# Antibody Fv mutants against a HIT domain-containing protein

Target, a HIT domain-containing protein: MSEEPKELTLFEKIANHTIPSDMVYEDDLCCAFKDINPCAPVHIIVVPKVCDGLTQLRYMREDQEQLVGHLMRVVGIVAMQQHLEPGYRVVINDGPDAQQTVLHLHIHVIGGKKCGWPPV

Starting Fv, numbered sequentially along each chain: VH: EVQLVESGGGLVQPGRSLRLSCTASGFKFRIVYMDWVRQAPGKGLEWVAEIQSYTNSGHTEYAESVKGRFTISRDDSKSIVYLQMNSLRTEDTALYYCTRLKIIVINKIRISWFLVWGKGTTVTVSS VL: DIQMTQSPSSVSASVGDRVTITCRASQSISDLLNWYQQKPGKAPKLLIYKASTLQSGVPSRFSGSGSGTDFTLTISSLQPEDFASYFCQQSYALPFTFGGGTKVEME

Computed backbone of the complex, before any changes:
Amino acid sequence: MSEEPKELTLFEKIANHTIPSDMVYEDDLCCAFKDINPCAPVHIIVVPKVCDGLTQLRYMREDQEQLVGHLMRVVGIVAMQQHLEPGYRVVINDGPDAQQTVLHLHIHVIGGKKCGWPPV
Amino acid sequence: EVQLVESGGGLVQPGRSLRLSCTASGFKFRIVYMDWVRQAPGKGLEWVAEIQSYTNSGHTEYAESVKGRFTISRDDSKSIVYLQMNSLRTEDTALYYCTRLKIIVINKIRISWFLVWGKGTTVTVSS
Amino acid sequence: DIQMTQSPSSVSASVGDRVTITCRASQSISDLLNWYQQKPGKAPKLLIYKASTLQSGVPSRFSGSGSGTDFTLTISSLQPEDFASYFCQQSYALPFTFGGGTKVEME
Repeated sequence: MSEEPKELTLFEKIANHTIPSDMVYEDDLCCAFKDINPCAPVHIIVVPKVCDGLTQLRYMREDQEQLVGHLMRVVGIVAMQQHLEPGYRVVINDGPDAQQTVLHLHIHVIGGKKCGWPPV
Repeated sequence: EVQLVESGGGLVQPGRSLRLSCTASGFKFRIVYMDWVRQAPGKGLEWVAEIQSYTNSGHTEYAESVKGRFTISRDDSKSIVYLQMNSLRTEDTALYYCTRLKIIVINKIRISWFLVWGKGTTVTVSS
Repeated sequence: DIQMTQSPSSVSASVGDRVTITCRASQSISDLLNWYQQKPGKAPKLLIYKASTLQSGVPSRFSGSGSGTDFTLTISSLQPEDFASYFCQQSYALPFTFGGGTKVEME
């Protein structure tokens, strides 16, 4: 059973270079780009290039565990390239209470300042 | 298991055409760049052509020696990359490898390498 | 096009020897250089990318160095399975170009 073609998500359009971004990392699985409304001196978004039903962390399938593991590895690479040796915060927003607005898994990398505690 | 299997090679006369195929398995074909690299008998390696993934742009590039004569294409539904070789010359005689190009861009620097190679298919152009 | 000059074209060596292969680019390519191993009748296999980064599964006796125009592949202690041809490849610009190869053969 095939589904009709779906409109690409915002992040799929960024990943395929249809929409411009300040991209700091790219490979065949994912990309990372600067948030246009940063909340810290460094605010990067890491996304898989293809959503593939992974709109939220809650919908991750078993066959996507290696992909998500790779995304976390890329978070570490990007953090070091952005000179976040003092530390950084990694955030995944899932659902309305987390104020998720794009239904495409994305990982925030936030640093370049002392982050607040508690983490909200 | 990750595999690239080339086919379509053979013996042909100069001026004729051949179409090479490369069937990929064991990875997500639609998101990768694919290249052709050839190796003439007793000689080194020569890059021939590249096709980007359609999740990027699908752009194609060719070595100057084959531009206008060779066409690279892909069928993502079948996980196949093709090399259409027209107006063949004796200097096109080589073992043709299908390759998967791995690309990482970090801080706007593109880093790439030929990650997976097929076993190759032999093209002999001789009168 | 960026020309890659590789030397020596061949070397005779024994198990346990240190083997050094050099590659020179006709212009600066930063560190965007890869090394491949090719055994007779087989496809090339990636050893090193970005001048010095070992590919997963490649033994630590292989190392790469260099930047700009001059690059070196070193095998610190040659093993029987290392008798093969070795090729460098620049990834700085299209067309990608390869060195002429170095055959490492048993003395």

Every structure and binding outcome described here was computed rather than measured.

## CDR-H3 and its neighboring loops

The first mutant combined VH R30L and N107Y. In CDR-H1, Arg30 had grazed target Val50, while in CDR-H3, Asn107 had hydrogen-bonded to target Gln81 and, backbone to backbone, to target Val24. The pair was predicted to strongly disfavor complex formation, so the starting Fv remained the baseline. No reliable binding pose emerged. Tyrosine may have been too bulky beside target Gln81, but its effect could not be separated from that of R30L.

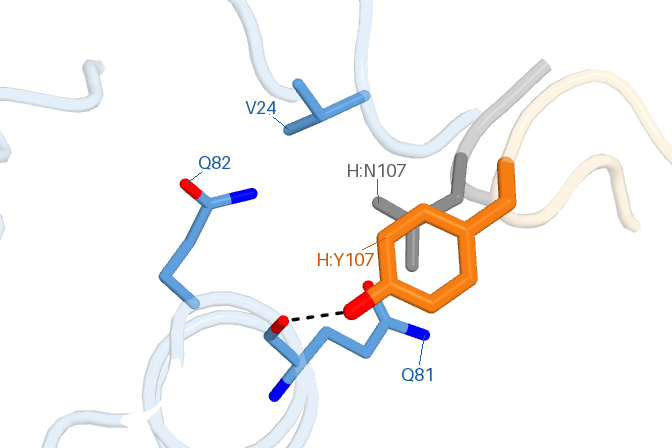
VH N107Y near target Val24, Gln81 and Gln82, with the old side chain in gray, the new one in orange and target residues in blue. Throughout, dashed lines are the polar contacts of just the one model drawn; the text goes by what most predictions agree on, which may be fewer bonds.

Next came VH T55Y and R100K. Thr55, in CDR-H2, had lightly touched target Ala15, Asn16 and Val50, and Arg100, in CDR-H3, had formed a salt bridge with target Asp28. Predicted affinity was greatly diminished versus the baseline, and the pair was dropped. The Fv could not be placed with confidence. Lysine keeps the charge but lacks arginine's reach and forked tip, which may have mattered, as may crowding by the tyrosine.

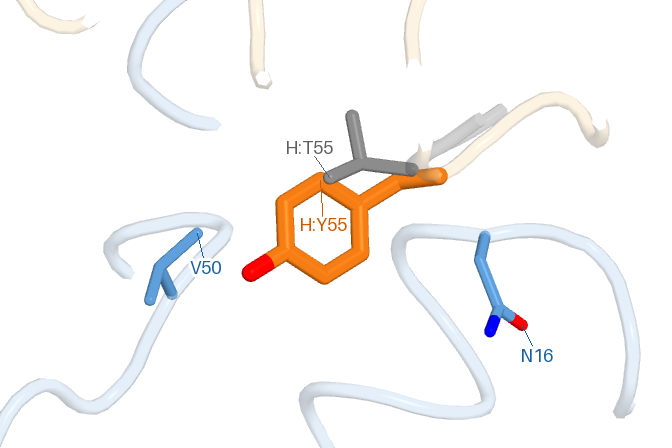
VH T55Y beside target Asn16 and Val50.

VH I104K changed a CDR-H3 residue that had rested against target Tyr25. After this mutation, the Fv was predicted to hold the target far more loosely than the baseline did, and Ile104 stayed. The bound arrangement was uncertain, but a charged side chain probably made a poor substitute for a hydrophobic one against the aromatic ring.

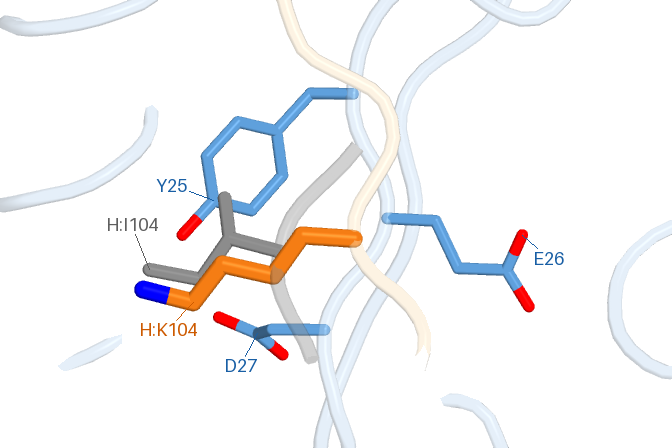
VH I104K with target Tyr25, Glu26 and Asp27.

VH I103V shortened the adjacent residue, which had only skimmed target Glu26, Asp27 and Asp28. With it in place, modelled binding was stronger, and this mutant became the baseline. Valine made the same marginal contacts. Elsewhere, VH Asn107 now packed against target Gln81, and VH Lys28 lost its salt bridge to target Asp52. These contacts did not clearly explain the gain.

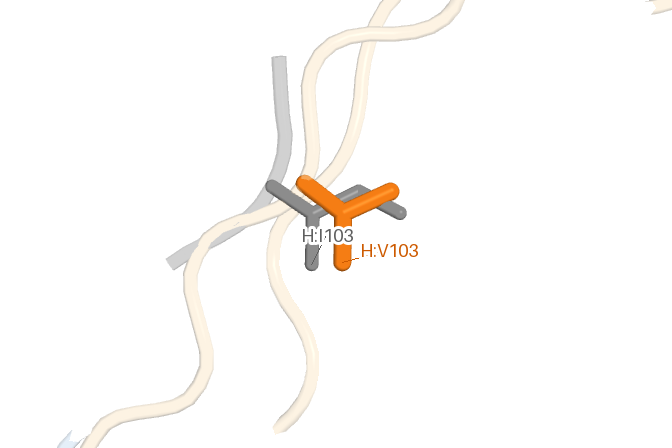
VH I103V, with no target residue near enough to be drawn.

## CDR-H2 and the target strand around Glu26

VH N56V was paired with N107S. Asn56 had hydrogen-bonded to target His17 and Lys49, and Asn107 had bonded to the backbone of target Val24 while leaning on target Gln81. This mutant was expected to bind much less tightly and was set aside. It gave no trustworthy pose. Valine cannot make side-chain hydrogen bonds and serine offers less packing surface, so either mutation could have been responsible.

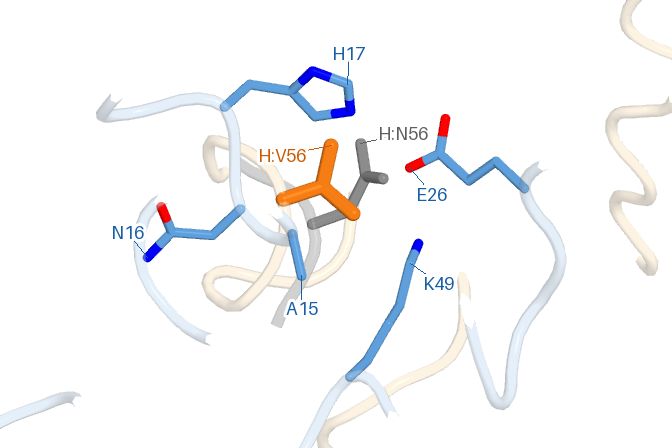
VH N56V laid onto the baseline's pose, with target Ala15, Asn16, His17, Glu26 and Lys49.

Another mutant carried VH S57N and V105I. Ser57 had brushed target Asn16, and Val105 had packed against target Glu26 and shared a backbone hydrogen bond with it. With both mutations acquired, the complex was predicted to be more stable, and both entered the baseline. VH Asn57 packed against target Asn16 and hydrogen-bonded to its backbone, VH Ile105 kept valine's contacts, and VH Asn56 gained a hydrogen bond to target Glu26. The longer side chains may have filled the interface better, though neither was tested alone.

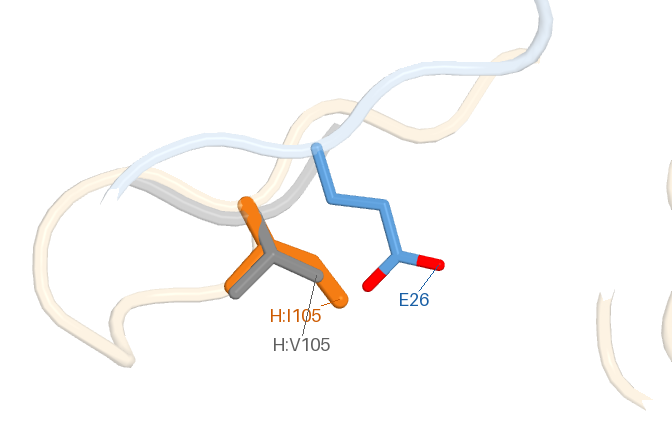
VH V105I against target Glu26.

VH T55H and N57G both altered CDR-H2. Thr55 had sat at the fringe of target Ala15, Asn16, Lys49 and Val50, and Asn57 had engaged target Asn16. The computation indicated that the pair likely disfavored complex formation, so the baseline stood. VH His55 made only glancing contacts and Gly57 made no lasting ones, although VH Val32 now packed against target Asp28. Losing the asparagine's hold on the target was a plausible cost.

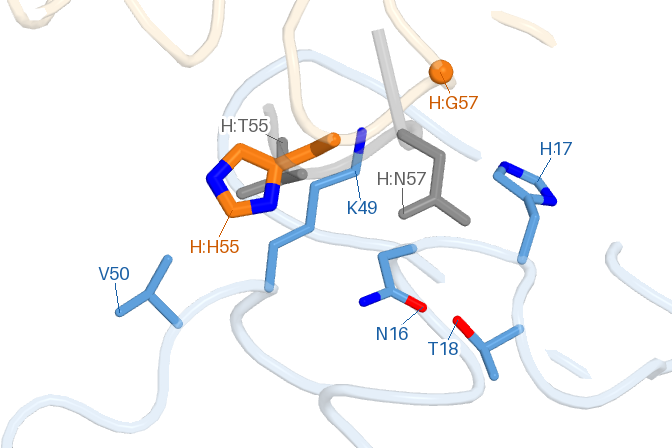
VH T55H and N57G near target Asn16, His17, Thr18, Lys49 and Val50.

VH N56Q came with I104M. Asn56 had hydrogen-bonded to target Glu26 and Lys49, and Ile104 had lain against target Tyr25. Computed affinity fell far below the baseline's, and neither mutation was kept. VH Gln56 bonded to target His17 and Glu26, and VH Met104 still met target Tyr25. VH Lys28 even regained its salt bridge to target Asp52, and VH Thr55 packed against target Asn16. The contacts did not account for so large a drop, though ordering more flexible side chains may have contributed.

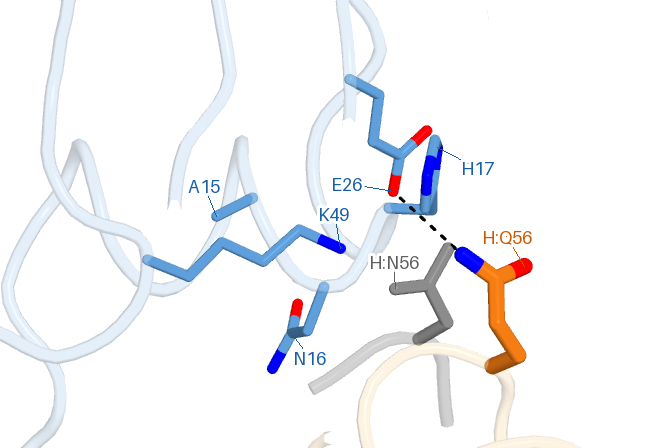
VH N56Q among target Ala15, Asn16, His17, Glu26 and Lys49.

VH T55P was combined with the reversion I105V. Thr55 had made only light contacts, while Ile105 had held target Glu26 through packing and a backbone hydrogen bond. Afterward, the modelled Fv held the target more loosely, and the baseline was unchanged. VH Pro55 gained a backbone hydrogen bond with target Asn16 and packed against target Lys49 and Val50, and VH Val105 kept isoleucine's contacts. Loop strain from proline or valine's smaller surface might have outweighed the additions.

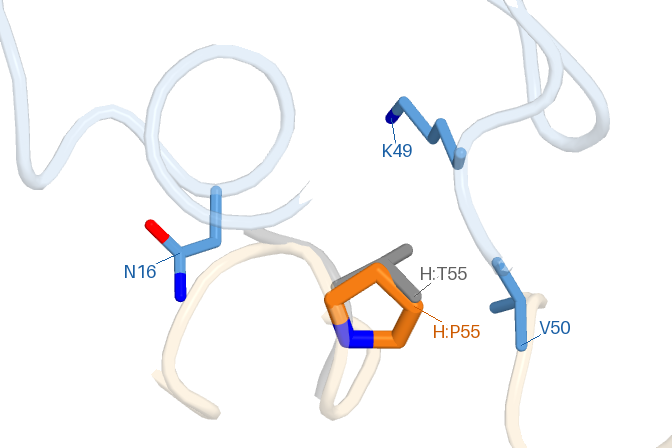
VH T55P beside target Asn16, Lys49 and Val50.

VH I105D and I106S replaced isoleucines that had packed against target Glu26 and against target Tyr25 and Gln81, respectively. With these in place, predicted binding was far weaker, so both isoleucines stayed. No dependable pose was found. Aspartate probably faced repulsion from the acidic target strand, and serine would have removed hydrophobic surface.

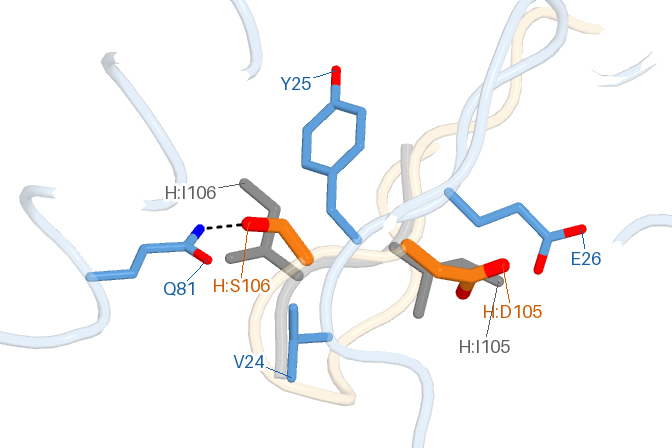
VH I105D and I106S with target Val24, Tyr25, Glu26 and Gln81.

## The VH loops from target Val50 to Gln81

In CDR-H1, VH R30E was joined by I31W. Arg30 had just reached target Val50, and Ile31 had packed against target Asp28 and Leu29. The mutant was expected to bind less tightly and was not carried forward. VH Glu30 had no consistent partner, and VH Trp31 lay against target Lys49 and Val50. VH Val32 and Thr55 gained packing, but VH Asn56 lost its hydrogen bond to target Glu26 and VH Lys108 its salt bridge to target Asp22. The large ring may have shifted the Fv, or the added negative charge may have suited this acidic surface poorly.

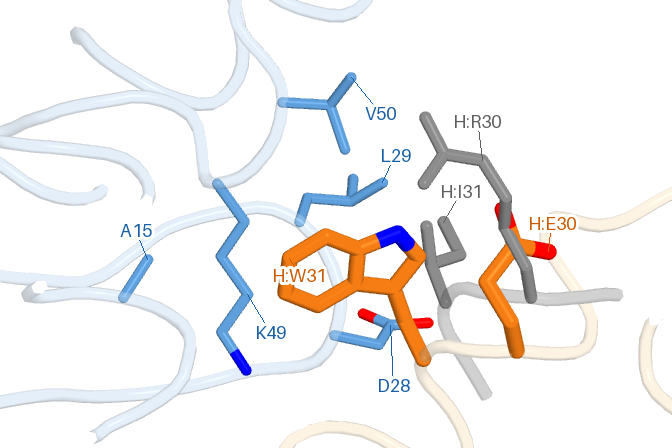
VH R30E and I31W near target Ala15, Asp28, Leu29, Lys49 and Val50.

VH N57L and I105Y changed the residues that had packed against and hydrogen-bonded to target Asn16 and Glu26, respectively. The resulting complex was computed to be less stable, and the baseline was retained. VH Leu57 still packed against target Asn16 but lost the hydrogen bond, while VH Tyr105 preserved isoleucine's contacts. The missing bond was a possible cause, although the tyrosine's bulk could not be excluded.

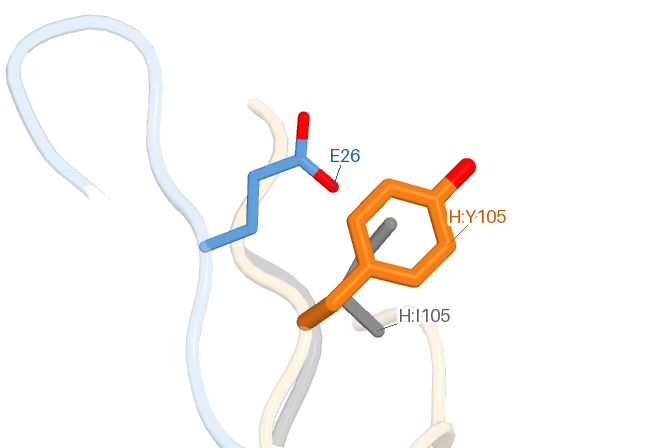
VH I105Y against target Glu26.

VH I31L was tried with N56R. Ile31 had rested on target Asp28 and Leu29, and Asn56 had bonded to target Glu26 and Lys49. The pair was predicted to favor complex formation and joined the baseline. VH Leu31 packed against target Val50, while VH Arg56 formed a salt bridge with target Glu26 and both packed against and hydrogen-bonded to target His17. VH Lys28 recovered its salt bridge, Val32 and Thr55 gained packing, and Lys108 lost its salt bridge. Arginine's length and charge plausibly suited the site, but leucine may have shared the credit.

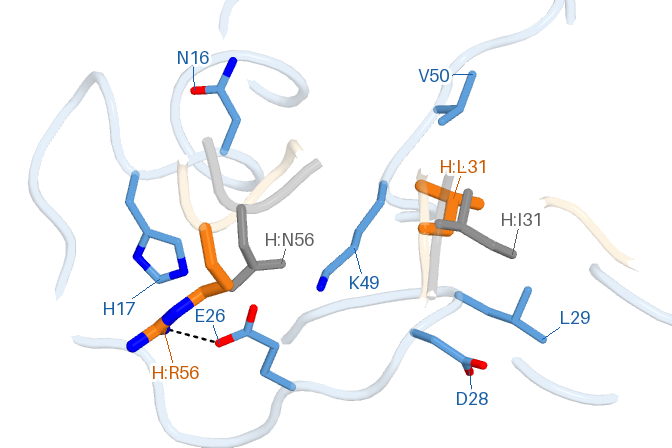
VH I31L and N56R with target Asn16, His17, Glu26, Asp28, Leu29, Lys49 and Val50.

VH I105G removed the side chain that had lain against target Glu26. Predicted affinity was sharply diminished versus the baseline, so Ile105 was kept. The backbone hydrogen bond survived, but the packing disappeared. Backbone pairing alone thus seemed insufficient, and glycine may also have made the loop too mobile.

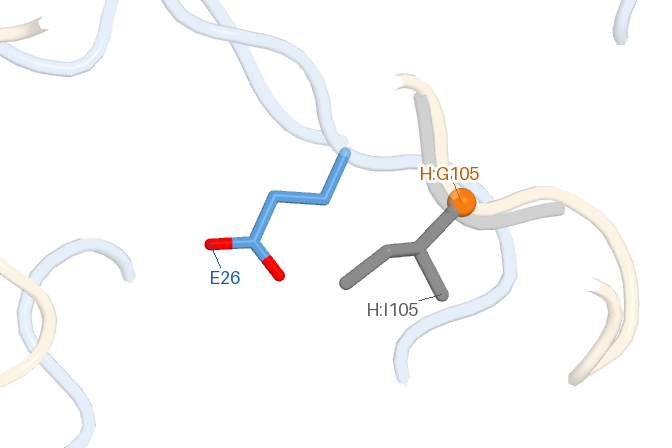
VH I105G beside target Glu26.

The reversion VH L31I accompanied N107L. Leu31 had packed against target Val50, and Asn107 had paired with the backbone of target Val24 and leaned on target Gln81. After these mutations, the Fv was predicted to grip the target more loosely, and neither was adopted. VH Ile31 only grazed target Asp28, Leu29 and Val50, whereas VH Leu107 kept the backbone bond and packed against target Val24 and Gln81. Reduced packing at VH position 31 offered one explanation, though the mutations were not separated.

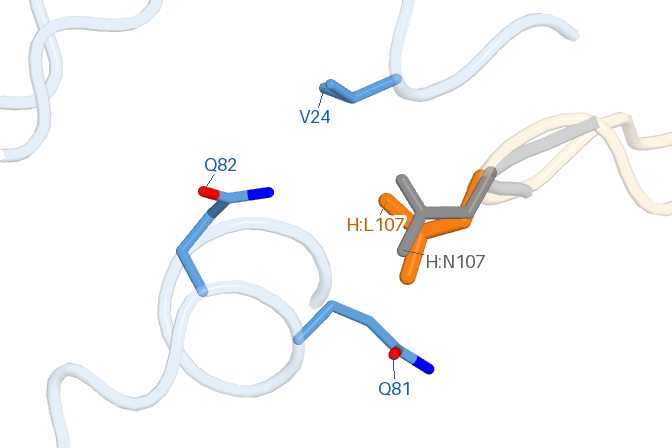
VH N107L near target Val24, Gln81 and Gln82.

## The interface as a whole

The best design carried VH I31L, N56R, S57N, I103V and V105I, with VL unchanged. It was predicted to bind far better than the starting Fv, and its interface was modelled with confidence.

Final Fv: VH: EVQLVESGGGLVQPGRSLRLSCTASGFKFRLVYMDWVRQAPGKGLEWVAEIQSYTRNGHTEYAESVKGRFTISRDDSKSIVYLQMNSLRTEDTALYYCTRLKVIIINKIRISWFLVWGKGTTVTVSS VL: DIQMTQSPSSVSASVGDRVTITCRASQSISDLLNWYQQKPGKAPKLLIYKASTLQSGVPSRFSGSGSGTDFTLTISSLQPEDFASYFCQQSYALPFTFGGGTKVEME

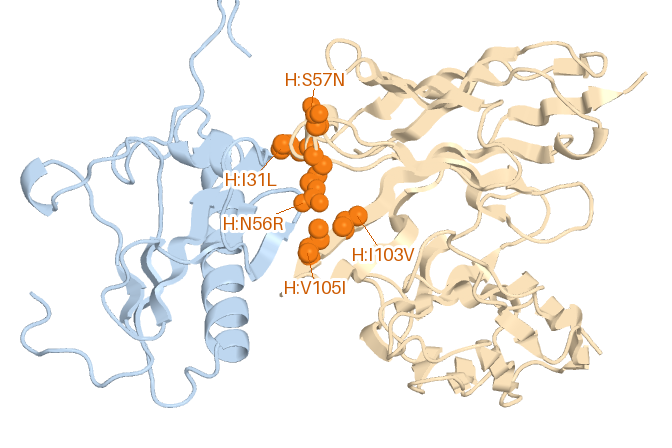
The whole final complex, with the target in pale blue, the Fv in pale orange and the side chains that differ from the start as orange spheres.

The predictions favored a CDR-H3 running along the target strand, with VH Ile105 and Asn107 pairing with the backbones of target Glu26 and Val24. Isoleucines at VH positions 104 to 106 supplied hydrophobic packing against target Tyr25, Glu26 and Gln81, while the smaller valine was preferred at VH position 103. Positive side chains matched the target's acids: VH Arg100 and Lys102 at target Asp28, VH Arg56 at target Glu26, and VH Lys28 at target Asp52. VH Leu31, against target Val50, and VH Asn57 each belonged to a favored pair of mutations.

The clearest things to avoid, each tested alone, were lysine at VH position 104 and glycine at 105. On the less certain evidence of paired mutations, the predictions also disfavored adding acidic residues, placing large aromatic rings at VH positions 31, 55, 105 or 107, and replacing VH Thr55, Arg100, Ile106 or Asn107.